User: The target is a STAS/SEC14 domain-containing protein.

Target sequence: MIHLIDTADNVVAFRALAEVTKDDFQAVVVPSIDKLVKRINEINFLLVLDTDIGNFTSGAWLQDILVGLKHLGKWNRAAIVSDSDEIISFTNGFSYVVPGEFRGFKKLDFNKALNWAEGNI

Starting binder: QRRRLPTLEELIAKNAAGDFDDNDDYLRFVDDVYEVATDLIAAEARRRGRPGVTYRVARRALEAYFRLLERAFRNYLASQ

Backbone model:
């Protein structure tokens, strides 16, 4: 399941926990990103992974990339918060390939991740 | 099998509907997402003047993404 995190109006922020499905993305993430793009024409994004990546369904992974591609030119800062070194390494490496800046943070650095996504640092 | 690559809009609609005939249909869909993603990322990199992000580089980055997805695919196939 995916929950919204209350944050600054220039960022869409979410927490993923337990099983994560494509319906979670469609119901929560997609509308939030679409509204942000309509309002400010750029995406600042934060996702906290409070679940194992094995708990993402294949449809959730597919929806994640499709949402990313829908607004590919609009990505500015995307923070992925996870204690998984694999996820952090992937995120930081993927950042060199895609538009914007993608950065991985440990969960203890959540406030740093949020401030960075907001553009404060 | 030589067919036209779907548009992004078609891929989004197919994923939302979730109407896959069988595992082969599902795996073809995943391959289409992979190829469309590679094309779009390489095109955007070219538009932004990032000559280092070639089709081959974008493809390699997406292979890393799809290795994460492969774990979820194995869980899906095992649950059938």
């Amino acid at each position: 399941m995916i929950h919204l995190i209350d944050t600054a109006d220039n960022v869409v922020a979410f927490r993923a926990l337990a099983e994560v499905t494509k319906d979670d993305f469609q119901a929560v993430v997609v509308p939030s990103i679409d509204k942000l793009v309509k309002r400010i024409n750029e995406i600042n994004f934060l996702l906290v992974l409070d679940t194992d990546i094995g708990n993402f369904t294949s449809g959730a992974w597919l929806q994640d990339i499709l949402v990313g591609l829908k607004h590919l030119g609009k990505w500015n800062r995307a923070a992925i918060v996870s204690d998984s070194d694999e996820i952090i390494s992937f995120t930081n490496g993927f950042s060199y390939v895609v538009p914007g800046e993608f950065r991985g943070f440990k969960k203890l650095d959540f406030n740093k991740a949020l401030n960075w996504a907001e553009g404060n640092i | 099998q030589r067919r036209r690559l779907p548009t992004l809009e078609e891929l989004i609609a197919k994923n939302a509907a979730g109407d896959f005939d069988d595992n082969d249909d599902y795996l073809r869909f995943v391959d289409d997402v992979y190829e469309v993603a590679t094309d779009l990322i390489a095109a955007e990199a070219r538009r932004r003047g990032r000559p280092g992000v070639t089709y081959r580089v974008a493809r390699r980055a997406l292979e890393a993404y799809f290795r994460l997805l492969e774990r979820a695919f194995r869980n899906y196939l095992a649950s059938q």

Every structure and effect on binding here is a computed prediction, not a measurement.

Following p.Val33Ile + p.Ala37Leu, how does the binder compare with the starting template?

Model: It is predicted to bind far worse. In the binder's second helix, Leu37 adds target Ile65 to its contact with Leu69, but position 33 loses target Leu66. Binder Tyr26, Val30 and Leu40 also lose their packing, which suggests that the added bulk unseats the helix.

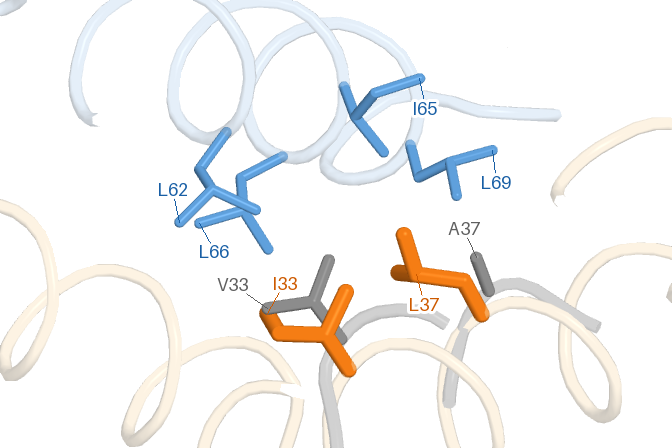
The p.Val33Ile + p.Ala37Leu sites, with old side chains gray, new ones orange, and target Leu62, Ile65, Leu66 and Leu69 blue. Only one of the repeated predictions is pictured each time, with dashes for its possible hydrogen bonds; the discussion ignores those that don't recur across predictions.

User: Characterise the effect of p.Leu8Gly + p.Tyr26Phe + p.Ala72Glu.

Model: Strongly unfavourable: predicted binding suffers. Gly8 gives up packing against target Leu69, and Phe26 keeps target Leu62 but lacks the hydroxyl that bonded to Ser58. Glu72 brings a charge that only grazes the target. Any of these could contribute.

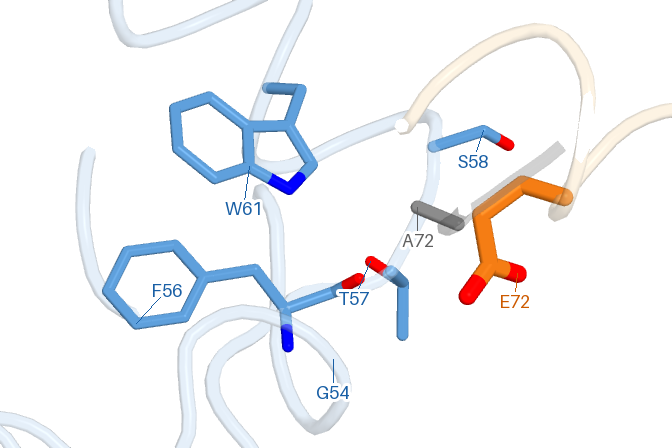
The p.Ala72Glu site beside target Gly54, Phe56 and Ser58.

User: Is the p.Leu11Tyr + p.Phe66Tyr variant a stronger binder than the template?

Model: No, it is predicted to be weaker. Tyr11 meets target Leu66 as leucine did, while position 66 loses its faint contact with target Ile65. Polar hydroxyls may be a poor match for these aliphatic partners.

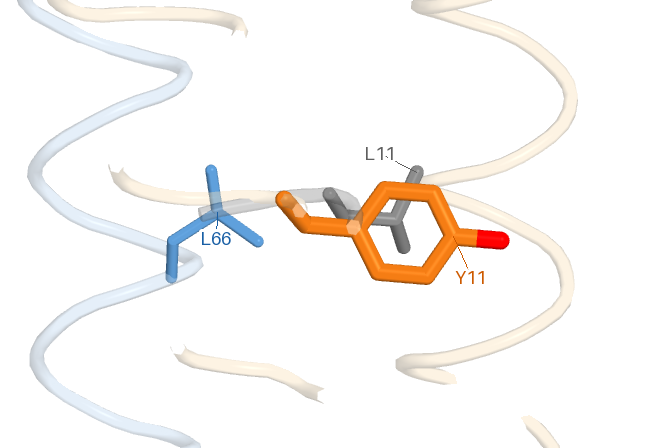
The p.Leu11Tyr site beside target Leu66.

User: How does p.Val30Ala + p.Ala37Met + p.Leu40Ala compare with the template?

Model: Modelled binding is far worse. Ala30 retains target Leu62 and Met37 gains target Ile65, but Ala40 hardly reaches target Leu69, and binder Ile41 and Glu44 lose target Leu72. Both variants that enlarge Ala37 fare badly, hinting at limited room, though neither isolates that position.

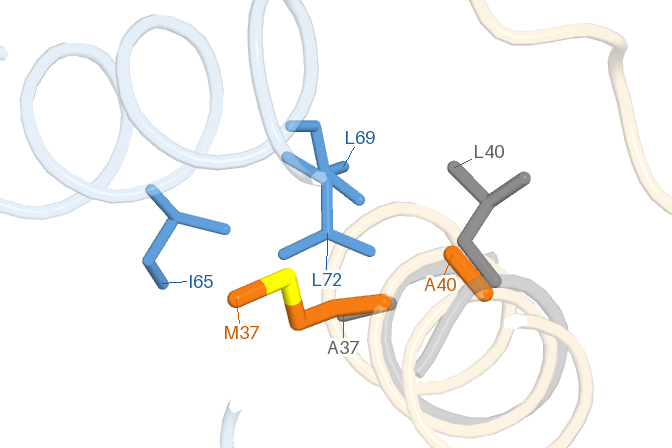
The p.Ala37Met + p.Leu40Ala sites with target Ile65, Leu69 and Leu72.

User: What effect does p.Leu68Arg + p.Leu69His have?

Model: Favourable: predicted binding improves, and this becomes the template. In the third helix, Arg68 keeps target Phe90, loses Ile87 and takes over the salt bridge to target Glu86 from binder Arg71. His69 still rests against target Trp61, and binder Phe73 gains target Leu62. Arginine plausibly suits an acid beside a hydrophobic patch, although the two mutations are not separated here.

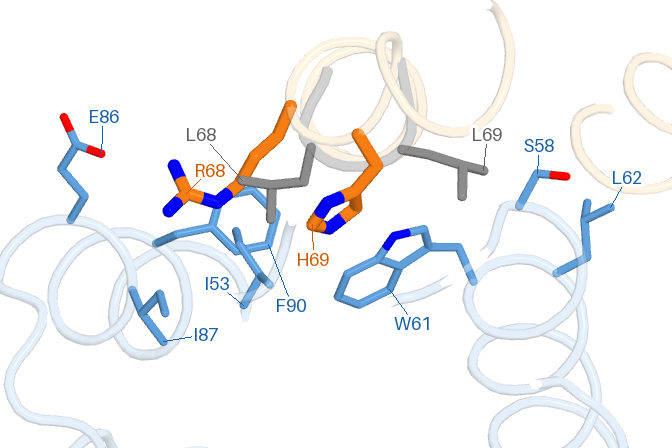
The p.Leu68Arg + p.Leu69His sites with target Trp61, Glu86, Ile87 and Phe90.

User: Does p.Asn15Gly + p.Gly18Leu + p.Tyr76Met make a stronger binder?

Model: No, a weaker one in the prediction. Gly15 bonds to target Gln63 through its backbone but loses Leu66. Leu18 gains target Lys22 and Gly59, while position 76 loses a glancing contact with target Ser58. Binder Tyr26 and Tyr65 lose hydrogen bonds to target Ser58 and Trp61, so the losses may outweigh the new loop packing.

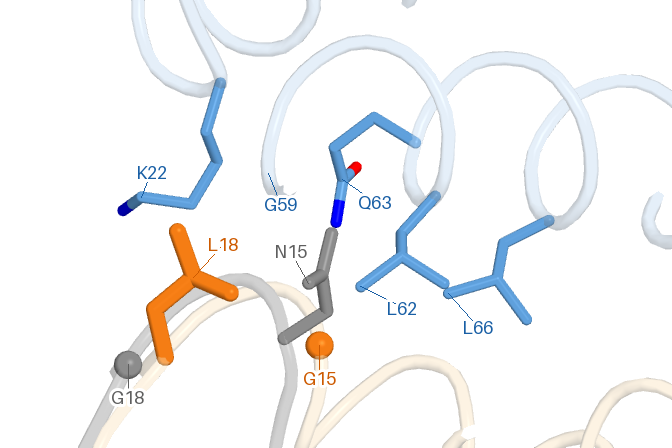
The p.Asn15Gly + p.Gly18Leu sites with target Lys22, Gly59, Gln63 and Leu66.

User: Following p.Ile12Phe, how does the binder compare?

Model: It is expected to bind worse than the template. This first-helix ring keeps target Leu66 and Lys70 and adds Gln63 and Val67. The contacts do not explain the decline, but they show that touching more residues need not help.

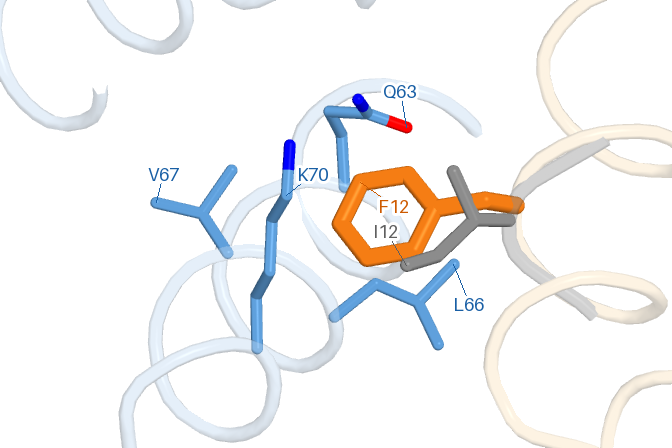
The p.Ile12Phe site with target Gln63, Leu66, Val67 and Lys70.

User: Characterise the effect of p.Phe66Trp.

Model: Unfavourable: computed binding suffers. Binder Phe66 lies against target Ile65, whereas tryptophan finds no lasting contact. Neighbouring binder Tyr65 also loses its hydrogen bond to the backbone of target Trp61, so the larger ring probably fits poorly.

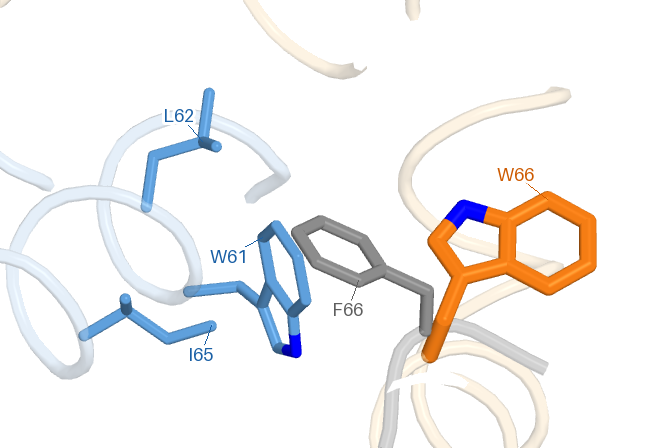
The p.Phe66Trp site with target Trp61, Leu62 and Ile65.

User: Is p.Phe29Ile + p.Tyr76Leu stronger than the template?

Model: No, it is predicted to be much weaker. Ile29 only brushes target Leu62, where phenylalanine packed, and position 76 stays marginal. Contacts elsewhere with target Leu66, Val97 and the Trp61 backbone also drop out. Shorter reach at position 29 is a plausible cause, though it is not tested alone.

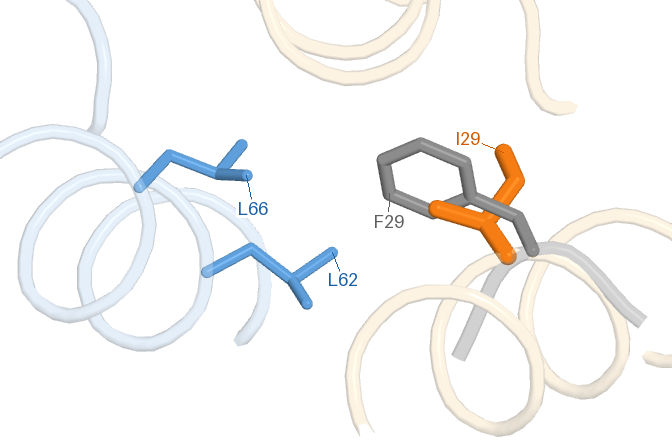
The p.Phe29Ile site with target Leu62 and Leu66.

User: How does the binder fare after p.Glu44Trp + p.Arg50Gln?

Model: Its predicted binding is far worse. Trp44 keeps target Pro99 but trades Leu72 for Gly73. Gln50 loses the hydrogen bond to the backbone of target Val98, and binder Arg48 lets go of target Gly73 and Pro99. Those arginines may anchor this end by donating hydrogen bonds to backbone carbonyls.

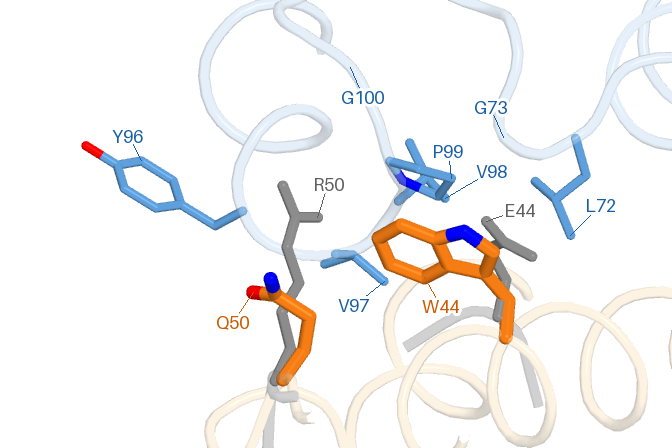
The p.Glu44Trp + p.Arg50Gln sites with target Leu72, Gly73, Val98 and Pro99.

User: What does p.Tyr34Gln do to binding?

Model: It is favourable: modelled binding improves, and the template takes on Gln34. Neither side chain at this second-helix position holds a contact with the target. Binder Phe66 gains target Leu62, so the benefit may be indirect, but the contacts leave the reason open.

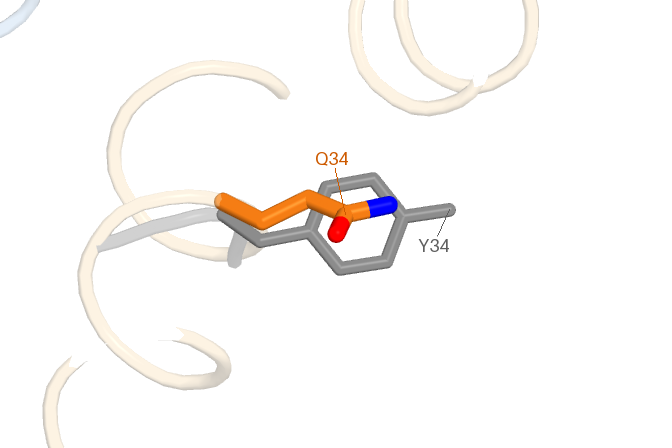
The p.Tyr34Gln site, with no target residue near enough to draw.

User: Is the p.Arg68Leu variant a stronger binder?

Model: No, it is computed to be weaker. In this template Arg68 lies against target Ile87 and Phe90, while leucine meets target Ile53, Glu86 and Phe90. Binder Ile12 loses target Lys70, and binder Phe66 loses target Leu62. This lone reversion supports arginine, perhaps for its charge near target Glu86, although this template shows no steady salt bridge there.

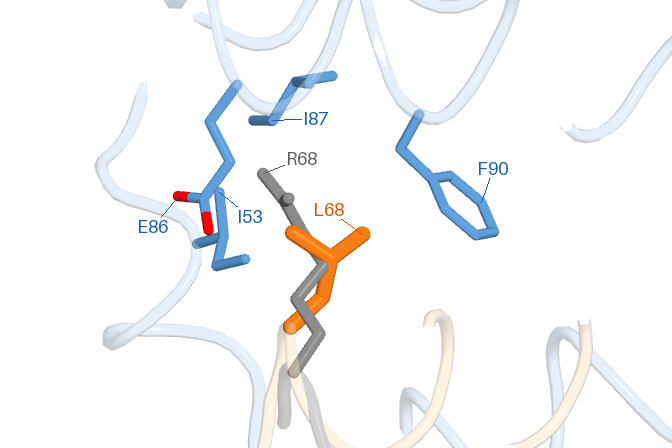
The p.Arg68Leu site with target Ile53, Glu86, Ile87 and Phe90.

User: Following p.Leu62Ile + p.Arg68Leu, how does the binder compare?

Model: It is predicted to bind worse than the template. Binder position 62 skims target Ile65 with either side chain, and Leu68 again meets target Ile53, Glu86 and Phe90. Since the reversion alone also does worse, losing arginine is the likelier cause.

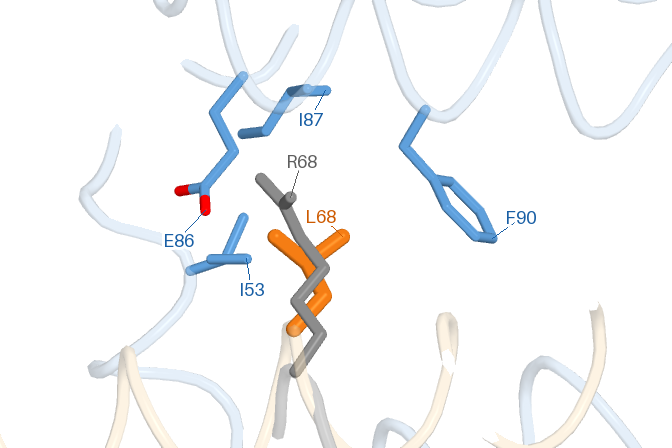
The p.Arg68Leu site in this variant, with target Ile53, Glu86, Ile87 and Phe90.

User: Characterise the effect of p.Tyr26Met + p.Arg48Ser + p.His69Leu.

Model: Very unfavourable: predicted binding falls sharply. Met26 loses the hydrogen bond to target Ser58 and the packing against Leu62, while short Ser48 reaches neither target Gly73 nor Pro99. Leu69 adds target Ser58 and Leu62 to Trp61, apparently too little to offset the loss of polar anchors at both ends.

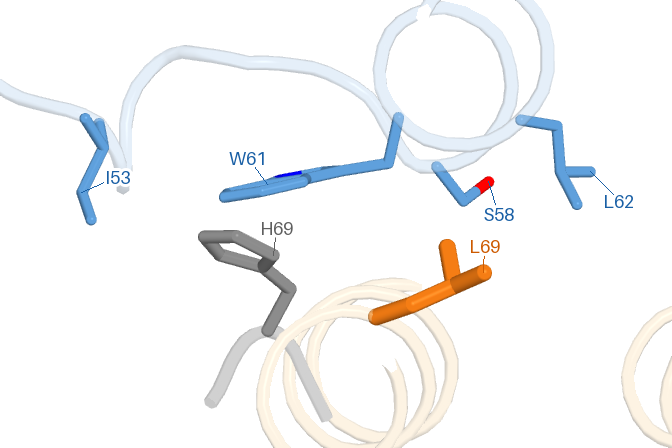
The p.His69Leu site with target Ser58, Trp61 and Leu62.

User: Is p.Asn15Leu + p.Asp21Ala + p.Leu62Ile stronger than the template?

Model: Yes, it is predicted to be stronger, and all three mutations carry forward. Leu15 gives up the hydrogen bond to target Gln63, keeps its backbone bond to target Lys22, and packs against target Lys22, Leu62, Gln63 and Leu66. Binder position 21 still has no stable contact, and 62 remains marginal. Wider hydrophobic cover from Leu15 is a reasonable explanation, but no variant isolates it.

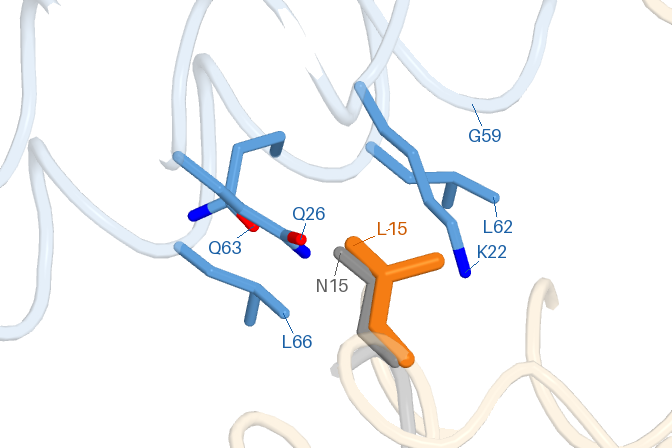
The p.Asn15Leu site with target Lys22, Leu62, Gln63 and Leu66.

User: How does p.Ala16Leu + p.Leu40Val compare?

Model: It is expected to bind comparably, so the template stays. Leu16 firms up a faint contact with target Gln26, Val40 still meets target Leu69, and binder Ile41 shifts from target Leu72 to Leu69. The changes may be tolerated individually or may cancel out.

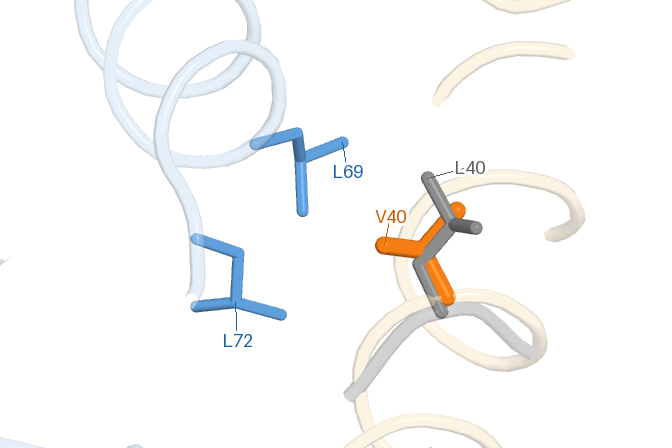
The p.Leu40Val site with target Leu69 and Leu72.

User: What is the effect of p.Leu40Tyr + p.Ala72Gly?

Model: Unfavourable: modelled binding suffers. Tyr40 retains target Leu69, but binder Ile41 loses target Leu72. Gly72 lacks the methyl group that rested on target Ser58 and may also loosen the third helix. Either mutation could be responsible.

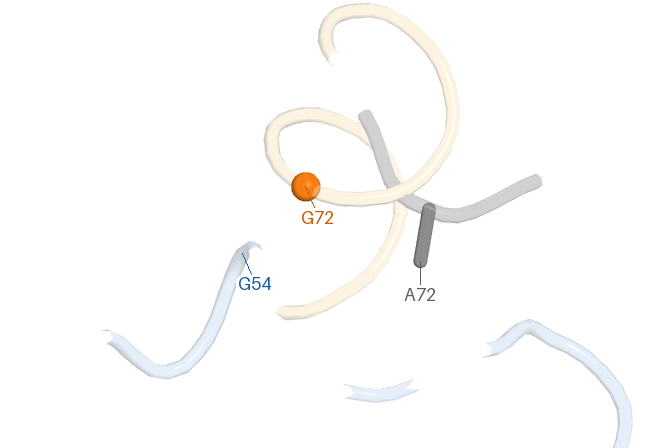
The p.Ala72Gly site near target Gly54, with the old binder laid onto the new pose.

User: Which design is best overall, and what does this target want from a binder?

Model: The best carries p.Asn15Leu + p.Asp21Ala + p.Tyr34Gln + p.Leu62Ile + p.Leu68Arg + p.Leu69His and is predicted to bind far better than the start.

Final binder: QRRRLPTLEELIAKLAAGDFADNDDYLRFVDDVQEVATDLIAAEARRRGRPGVTYRVARRAIEAYFRRHERAFRNYLASQ

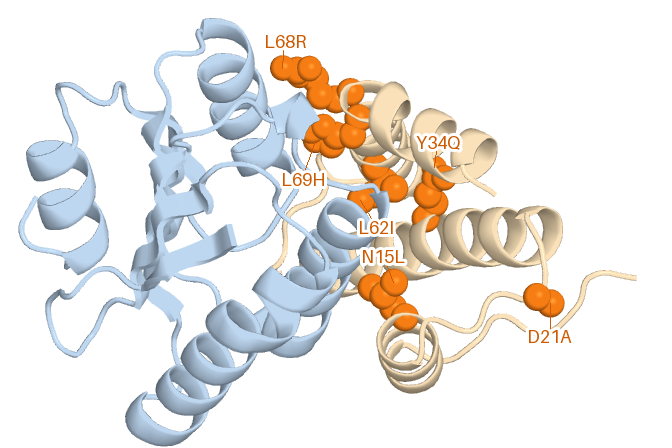
The final complex, with the target pale blue, the binder pale orange and side chains that differ from the start as orange spheres.

The predictions favour closely fitted hydrophobic cover for target Leu62, Leu66 and Leu69. The binder supplies it through Leu8, Leu11, Ile12 and Leu15 in the first helix, and Phe29, Val30, Val33, Ala37 and Leu40 in the second. In its third helix, the rings of Tyr65, Phe66, His69 and Phe73 cover target Trp61, Leu62 and Ile65, while binder Ile41, Val53 and Ala61 meet target Val97.

Around that core, they favour polar anchors: binder Tyr26 for target Ser58, binder Tyr65 for target Asp64 and the Trp61 backbone, binder Arg48 and Arg50 for the target backbone at Gly73, Tyr96 and Val98, and binder Arg68 near target Glu86.

Single mutations favour glutamine over tyrosine at binder position 34, and argue against phenylalanine at 12, tryptophan at 66 and leucine at 68. With less certainty, the combined variants argue against enlarging binder Ala37, trimming Leu8 or Phe29, and removing the Tyr26 hydroxyl or the arginines at 48 and 50.